Target, a YjgF-like protein from leotiomyceta: MSGTSKNQTFNPPGHDTWSPTYSHISSTPISATHKLISFAGQVGGNSTTRHVPGTLGEQVTLALSNVDRCMAAAGATKADIIQIRQYVVNLLPQDPVRAKLYTEWLGDAVKPPSTLIGVQSLAAPELLYEIEVVAVVESGRG

Starting antibody Fv, numbered sequentially along each chain: VH: QVQLVQSGAEVKKPGASVKVSCKAFGYTFIDSVMHWVRQAPGQGLEWVGWINFYNGKTNYAQKFQGRVTMTRDTSISTAYMELSRLRSDDTAVYYCARSEFWRLYMDIWGQGTMVTVSS VL: DIQMTQSPSSVSASVGDRVTIACRASESYTNFLNWYQQRPGKAPQLLIYATNYLASGVPSRFSGSGSGTDFTLTINSLQPEDFATYYCQQHSKVSYTFGGGTKLEIK

Computed backbone of the complex, before any changes:
């Protein structure tokens, strides 16, 4: 009897939230066989150490690593991703650093629907990049 | 309006420990970190570490690792810094300073606590 | 840890002068840096955050700039209340580090 009764929220071990007002992961059963996994937007910082690297490339790398931590904790793989949204402070017409790192991170995965937009700011002025991911996972699959 | 009020001055002998308190007043969110920063007489600022008010996790400067312990009591909005095995070069004013979550700056500072270590 | 070197360690200036204070990081990191002002006998106060954002209530005669390893604080038209010690502070690594301070004295 898969989770017909409620949504669960949790955080990956060693990956604290920046604030107690949210969770990194929400897991909601959508059928007897599948769960909808919503991930909080991942920024280019380490919330446990409160380290924010200063370049876009470093922040993209770290944000994608934070997505990997969240997905592993939820039992999701890149093949399970159904939606990606990327937010870049002051997105430029030529965006090769982010594009290269994102493409390498995505690898051979099926290419999900994706949004890429420029924003004026994120939660703090030091943050340059945020990525939001939604996945659908078969129950019981690792 | 948030204020940070620290415990009074301490005089200690080498080898002893000191515990400084920092109490927050006003509308205070549990979702902040408390930094500790010291300043030896006539010297600059030196970061000691921080404690997360919400979950109690800490991060200490390498110089103080093994000698400093930071704790907090959320029920009375108070942070503590304990420094052990005191030496004369630990003589300093010790400040607490707040950073809200998502902020990497210290916007509210306590008045400081003078700790004097002398024989 | 990143070391932050401030220069000069002290500067004498007159009311109305323009003063520039430098802060140099020991290794390349972001253009995000904080500045604090400490008046004699007082706790430090936040002056500038994220390199060039003025903290609430800070007059527009203060400005910050910089990137990479080199950052500056500029005070245009120095006022009597500006005679203080100024500290830069980095936060791009696992620890927080202050510069050694720059004491601004009345000439």

All structures and effects described here were computed, and none was confirmed by experiment.

## Mutant 1

Heavy-chain p.Asp31Met with light-chain p.Lys93Asp left predicted binding about level with the starting design, which remained the current lead. In CDR-H1, methionine kept the aspartate's contact with target Pro20 and also reached Thr21. In CDR-L3, aspartate only grazed target His51, where lysine had provided packing and a backbone hydrogen bond.

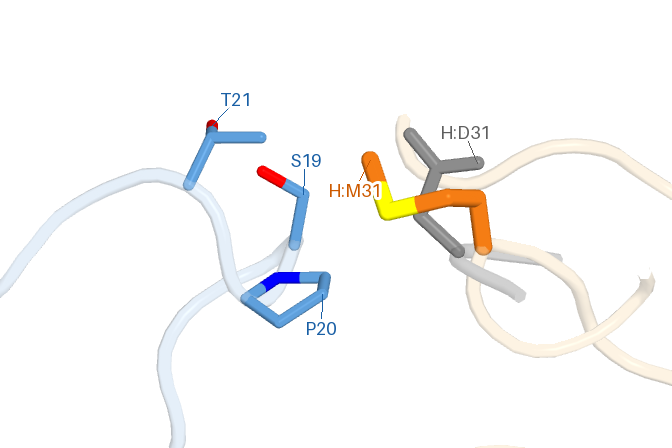
Heavy-chain p.Asp31Met beside target Ser19, Pro20 and Thr21, with the old side chain gray, the new one orange and target residues blue. Each close-up shows one of several predicted models, with close polar atoms joined by dashes; the text follows the consensus of the predictions, so the two can differ.

## Mutant 2

Carrying light-chain p.Lys93Ser and p.Val94Ser, the antibody was predicted to bind much like the current lead, and neither mutation was kept. In CDR-L3, Ser93 retained the backbone hydrogen bond to target His51 without the lysine's packing, while Ser94 lost the valine's contact with target Thr49. These side-chain contacts appeared to contribute little.

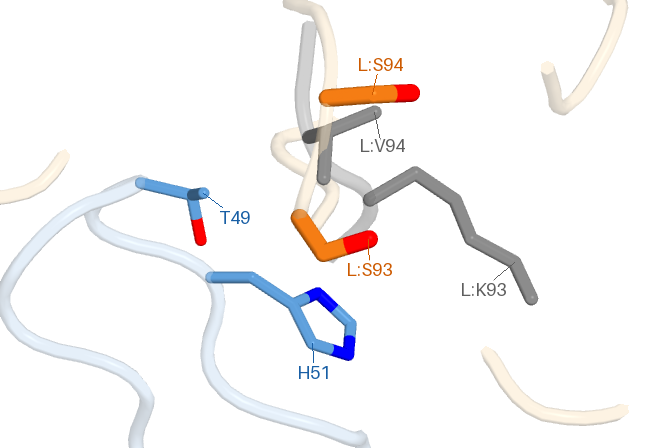
Light-chain p.Lys93Ser and p.Val94Ser with target Thr49 and His51.

## Mutant 3

Heavy-chain p.Asp31Met, p.Phe101Val and p.Leu104His together severely compromised predicted affinity and were discarded. In the current lead, Asp31 touched target Pro20, Phe101 lay along target Trp18, Ser19 and Pro20, and Leu104 met target Val52 and Glu126. The mutant could not be placed reliably on the target, so the loss could not be traced to one contact.

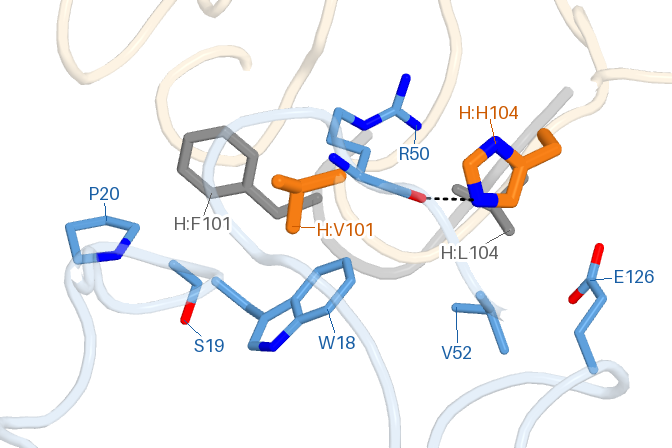
Heavy-chain p.Leu104His and p.Phe101Val among target Trp18, Ser19, Pro20, Arg50, Val52 and Glu126.

## Mutant 4

Heavy-chain p.Tyr54Phe produced no clear shift in predicted binding and was not retained. Both rings rested against target Pro20 from CDR-H2, suggesting that the hydroxyl was dispensable. A new backbone hydrogen bond between light-chain Tyr29 and target Gly54 brought no evident benefit.

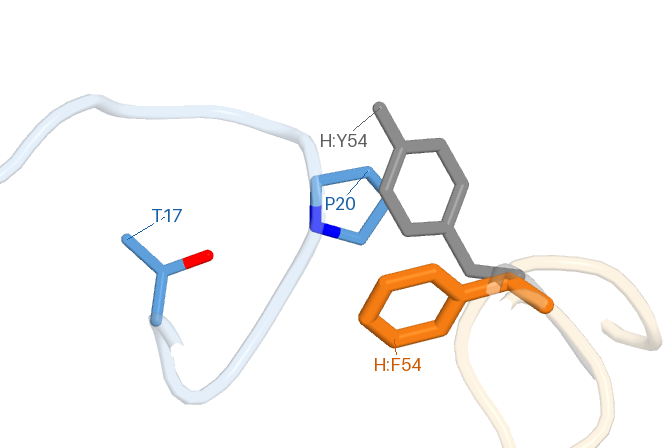
Heavy-chain p.Tyr54Phe near target Thr17 and Pro20.

## Mutant 5

With heavy-chain p.Asp31Met alone, the antibody was expected to bind like the current lead, which stayed in place. The longer, uncharged side chain again added target Thr21 to the existing Pro20 contact. Neither this extra packing nor the lost charge seemed to matter much.

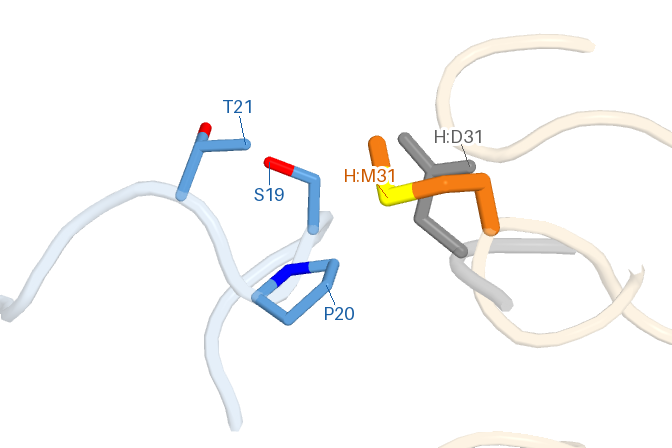
Heavy-chain p.Asp31Met with target Ser19, Pro20 and Thr21.

## Mutant 6

The light-chain p.Tyr53Arg mutation spared predicted affinity without improving it and was not adopted. Arginine took over the CDR-L2 tyrosine's packing against target Pro125, plausibly through its aliphatic stem. Light-chain His91 lost its contact with target Glu126, and light-chain Ser92 its backbone hydrogen bond to target His51, at no apparent net cost.

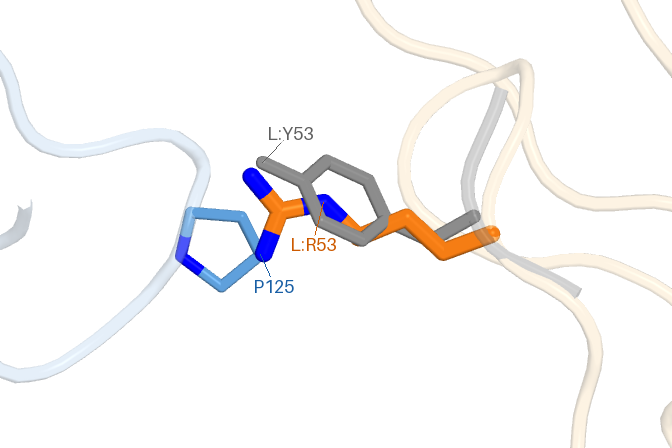
Light-chain p.Tyr53Arg beside target Pro125.

## Mutant 7

Heavy-chain p.Trp102Asp sent predicted binding sharply downward and was rejected. The CDR-H3 tryptophan had nestled among target Trp18, Tyr22, Val43, Ala123 and Leu127, whereas the mutant yielded no dependable binding geometry. A small, charged carboxylate probably could neither fill this hydrophobic pocket nor repay the cost of leaving water.

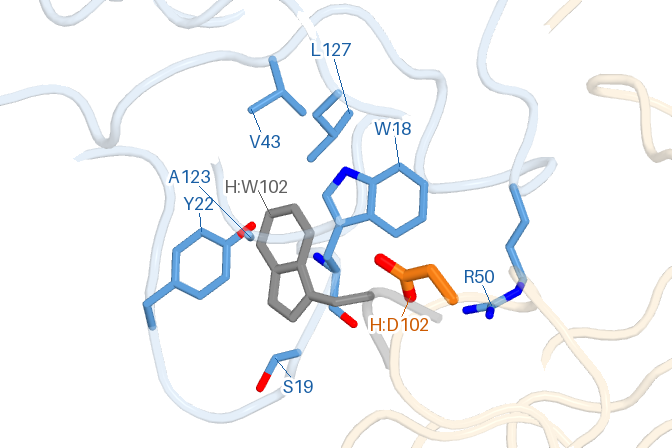
Heavy-chain p.Trp102Asp, laid onto the earlier design's pose, among target Trp18, Tyr22, Val43, Ala123 and Leu127.

## Mutant 8

Bearing light-chain p.Lys93Leu, the antibody roughly matched the current lead in modelled binding and did not replace it. Leucine still leaned on target His51, but its backbone hydrogen bond moved from that residue to target Thr49. Light-chain His91 also lost contact with target Glu126. Position 93 again seemed not to need a positive charge.

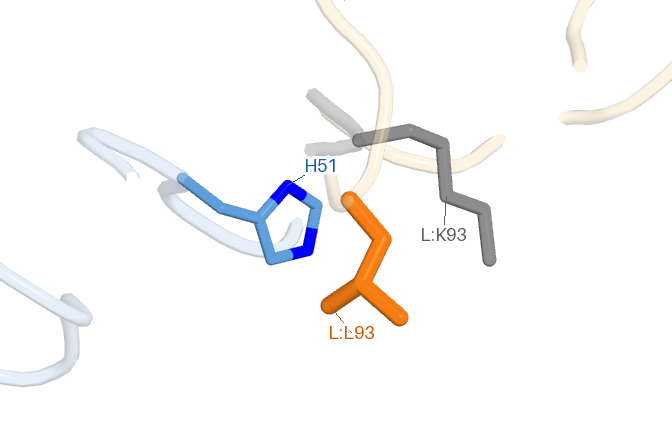
Light-chain p.Lys93Leu beside target His51.

## Mutant 9

The light-chain mutations p.Tyr49Met and p.Tyr96Gln compromised predicted affinity and were dropped. Framework Tyr49 had rested on target Pro125, and CDR-L3 Tyr96 had brushed target Arg50, but neither replacement made a consistent contact. Light-chain Phe32 gained target Leu128, while heavy-chain Lys57 stopped packing against target Asp16. Aromatic rings sit well against proline, so losing Tyr49 may have mattered, although the mutations were not tested separately.

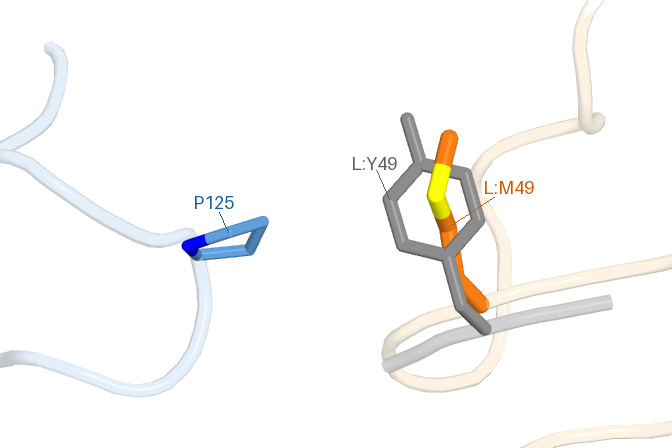
Light-chain p.Tyr49Met near target Pro125.

## Mutant 10

Heavy-chain p.Arg103Phe with light-chain p.Thr30His moved predicted binding downward, and the current lead was kept. Phe103 preserved the backbone hydrogen bond to target Arg50 and touched target Ala124, but lacked the arginine's bond to the target Ala123 backbone. His30 kept the threonine's contact with target Gly54, adding Pro53 and a hydrogen bond to the Val52 backbone.

Further contacts formed, including a hydrogen bond from heavy-chain Trp102 to target Ala123, yet that tryptophan lost target Tyr22, Val43 and Leu127. Poorer seating in the pocket may have outweighed the gains.

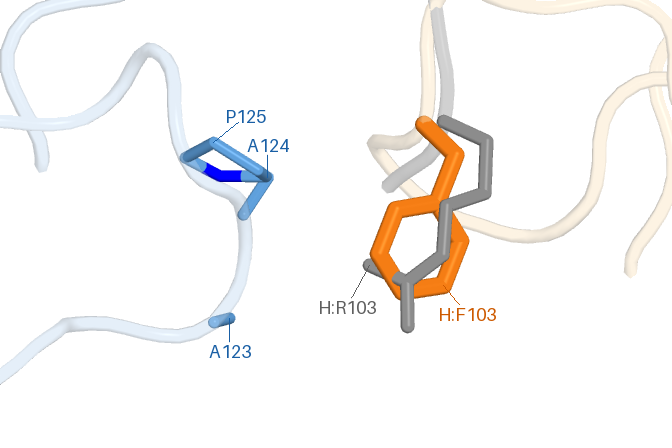
Heavy-chain p.Arg103Phe with target Ala123, Ala124 and Pro125.

## Mutant 11

Carrying heavy-chain p.Trp50Tyr and p.Ser99Glu, the antibody was predicted to bind far worse than the current lead and was set aside. Trp50 in CDR-H2 had covered target Thr48, Thr49 and Arg50, while Ser99 in CDR-H3 had only skimmed that arginine. No trustworthy complex emerged for the mutant. The smaller ring, a poorly accommodated carboxylate or both could have been responsible.

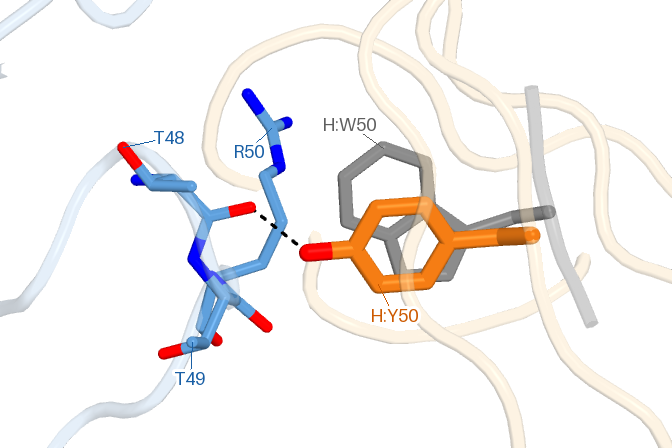
Heavy-chain p.Trp50Tyr with target Thr48, Thr49 and Arg50.

## Mutant 12

Heavy-chain p.Asp31Met with light-chain p.His91Tyr and p.Ser92Gly boosted predicted affinity, and this mutant became the current lead. Tyr91 kept the histidine's packing against target Glu126 and added a hydrogen bond to it, a natural pairing of phenol and carboxylate. Gly92 lost the serine's backbone bond to target His51, and Met31 again spanned target Pro20 and Thr21. Because p.Asp31Met alone had been neutral, the light-chain pair probably drove the gain, though neither member was isolated.

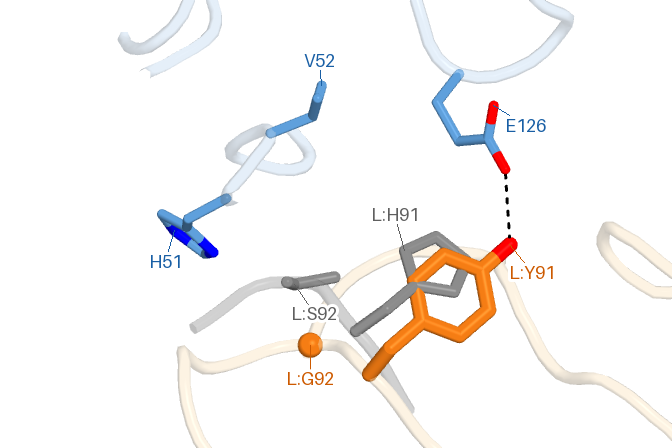
Light-chain p.His91Tyr and p.Ser92Gly with target His51, Val52 and Glu126.

## Mutant 13

Heavy-chain p.Trp50Ser lowered predicted binding relative to the current lead and was not kept. Tryptophan had lain against target Thr49 and Arg50, whereas serine made no lasting contact. New hydrogen bonds from heavy-chain Asn59 to the target Thr48 backbone and from light-chain Tyr29 to target His51 did not compensate. Consistent with mutant 11, this surface appeared to favor the broad indole ring.

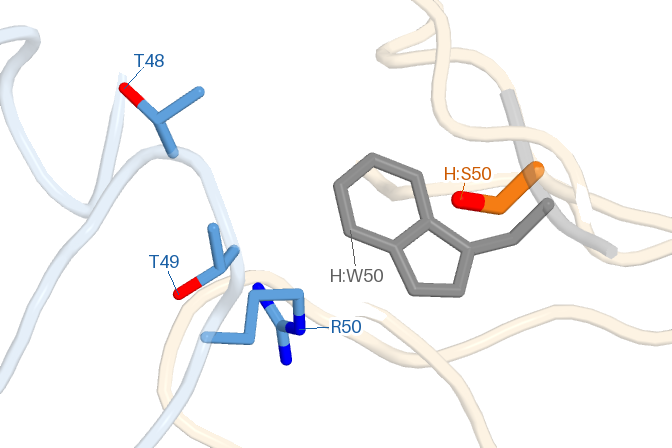
Heavy-chain p.Trp50Ser near target Thr48, Thr49 and Arg50.

## Mutant 14

With heavy-chain p.Phe101Val, the antibody was predicted to bind better than the current lead and replaced it. Valine gave up target Pro20 but kept the contacts with Trp18 and Ser19 and the backbone hydrogen bond to Arg50. Heavy-chain Tyr54 gained target Ser19, and the light-chain Gly92 backbone bonded to target His51. The smaller side chain may have let neighboring loops settle closer. Its presence in mutant 3 showed how a useful mutation could be hidden in an unfavorable combination or background.

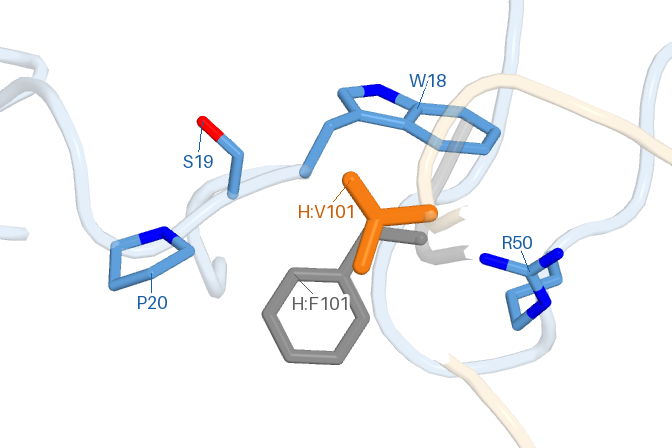
Heavy-chain p.Phe101Val with target Trp18, Ser19, Pro20 and Arg50.

## Mutant 15

The heavy-chain mutations p.Asn52Ile and p.Tyr54Phe enhanced predicted affinity, and both entered the current lead. Asn52 had made no stable contact, whereas isoleucine packed against target Arg50. Phe54 stayed against target Trp18, Ser19 and Pro20 but lost the tyrosine's hydrogen bond to the Thr17 backbone. Heavy-chain Lys57 also lost its packing against target Asp16. The added nonpolar contact at position 52 was the likelier cause, although p.Tyr54Phe had been found neutral only in an earlier background.

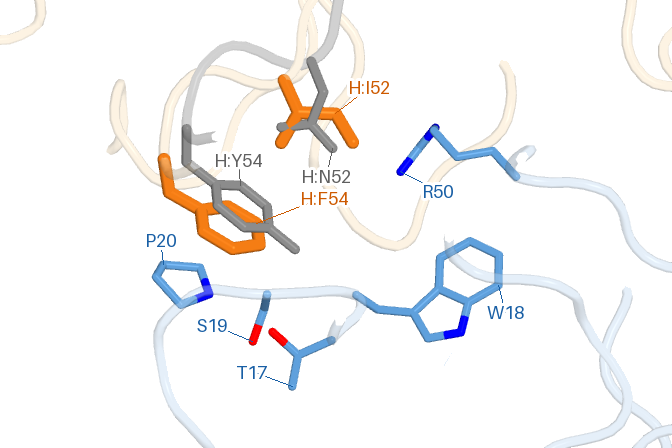
Heavy-chain p.Tyr54Phe and p.Asn52Ile with target Thr17, Trp18, Ser19, Pro20 and Arg50.

## Mutant 16

Light-chain p.Lys93Asp left predicted binding essentially unchanged and was not carried forward. Lysine and aspartate each made only glancing contact with target His51. Tolerance of a charge reversal suggested that this side chain was peripheral to the interface.

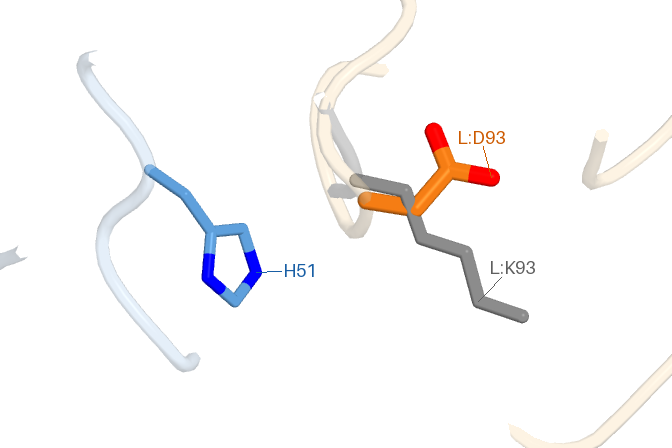
Light-chain p.Lys93Asp beside target His51.

## Mutant 17

Carrying heavy-chain p.Leu104His, the antibody was expected to bind worse than the current lead, which was retained. Leucine had contacted target Arg50, Val52 and Glu126, whereas histidine kept only Arg50, adding a hydrogen bond to its backbone. Light-chain Tyr96 also bonded to that arginine, but heavy-chain Trp102 lost target Tyr22. Polar bonds apparently could not replace the leucine's packing, which may also have contributed to the outcome of mutant 3.

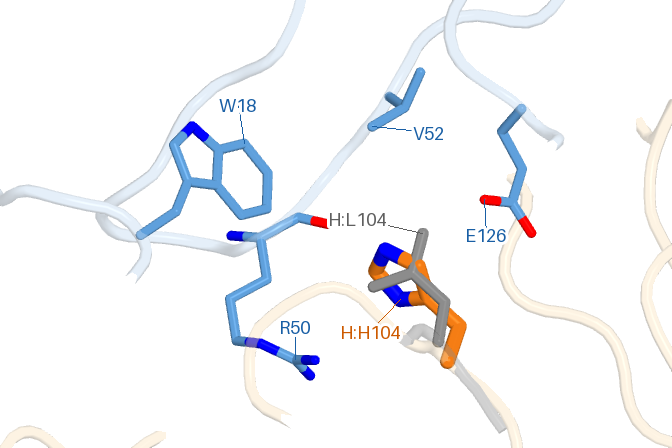
Heavy-chain p.Leu104His among target Trp18, Arg50, Val52 and Glu126.

## Final design

Mutant 15 was the best design overall, with a confidently modelled interface and far better predicted binding than the start. It carried heavy-chain p.Asp31Met, p.Asn52Ile, p.Tyr54Phe and p.Phe101Val, and light-chain p.His91Tyr and p.Ser92Gly.

Final sequence: VH: QVQLVQSGAEVKKPGASVKVSCKAFGYTFIMSVMHWVRQAPGQGLEWVGWIIFFNGKTNYAQKFQGRVTMTRDTSISTAYMELSRLRSDDTAVYYCARSEVWRLYMDIWGQGTMVTVSS VL: DIQMTQSPSSVSASVGDRVTIACRASESYTNFLNWYQQRPGKAPQLLIYATNYLASGVPSRFSGSGSGTDFTLTINSLQPEDFATYYCQQYGKVSYTFGGGTKLEIK

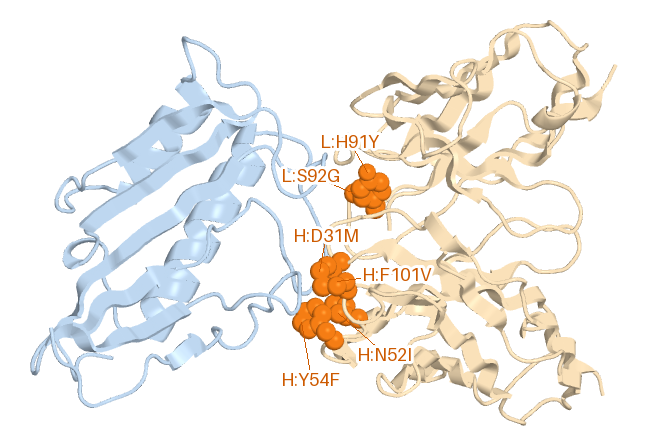
The whole final complex, with the target pale blue, the antibody pale orange and side chains that differ from the start as orange spheres.

The predictions favored an interface built around heavy-chain CDR-H3. Trp102 occupied the hydrophobic pocket of target Trp18, Tyr22, Ala123 and Leu127, flanked by a compact Val101, an Arg103 bonded to the target Ala123 backbone and an aliphatic Leu104. Around target Arg50, they favored packing by heavy-chain Trp50 and probably Ile52. On the light chain, the likely preferences were a hydrogen-bonding tyrosine at 91 for target Glu126 and an aromatic ring at 49 for target Pro125.

Heavy-chain position 31 and light-chain positions 53, 93 and 94 tolerated the replacements tried, and heavy-chain position 54 accepted tyrosine or phenylalanine. The predictions disfavored shrinking either interface tryptophan, placing a carboxylate in the hydrophobic pocket, and trading nonpolar packing around CDR-H3 for extra hydrogen bonds.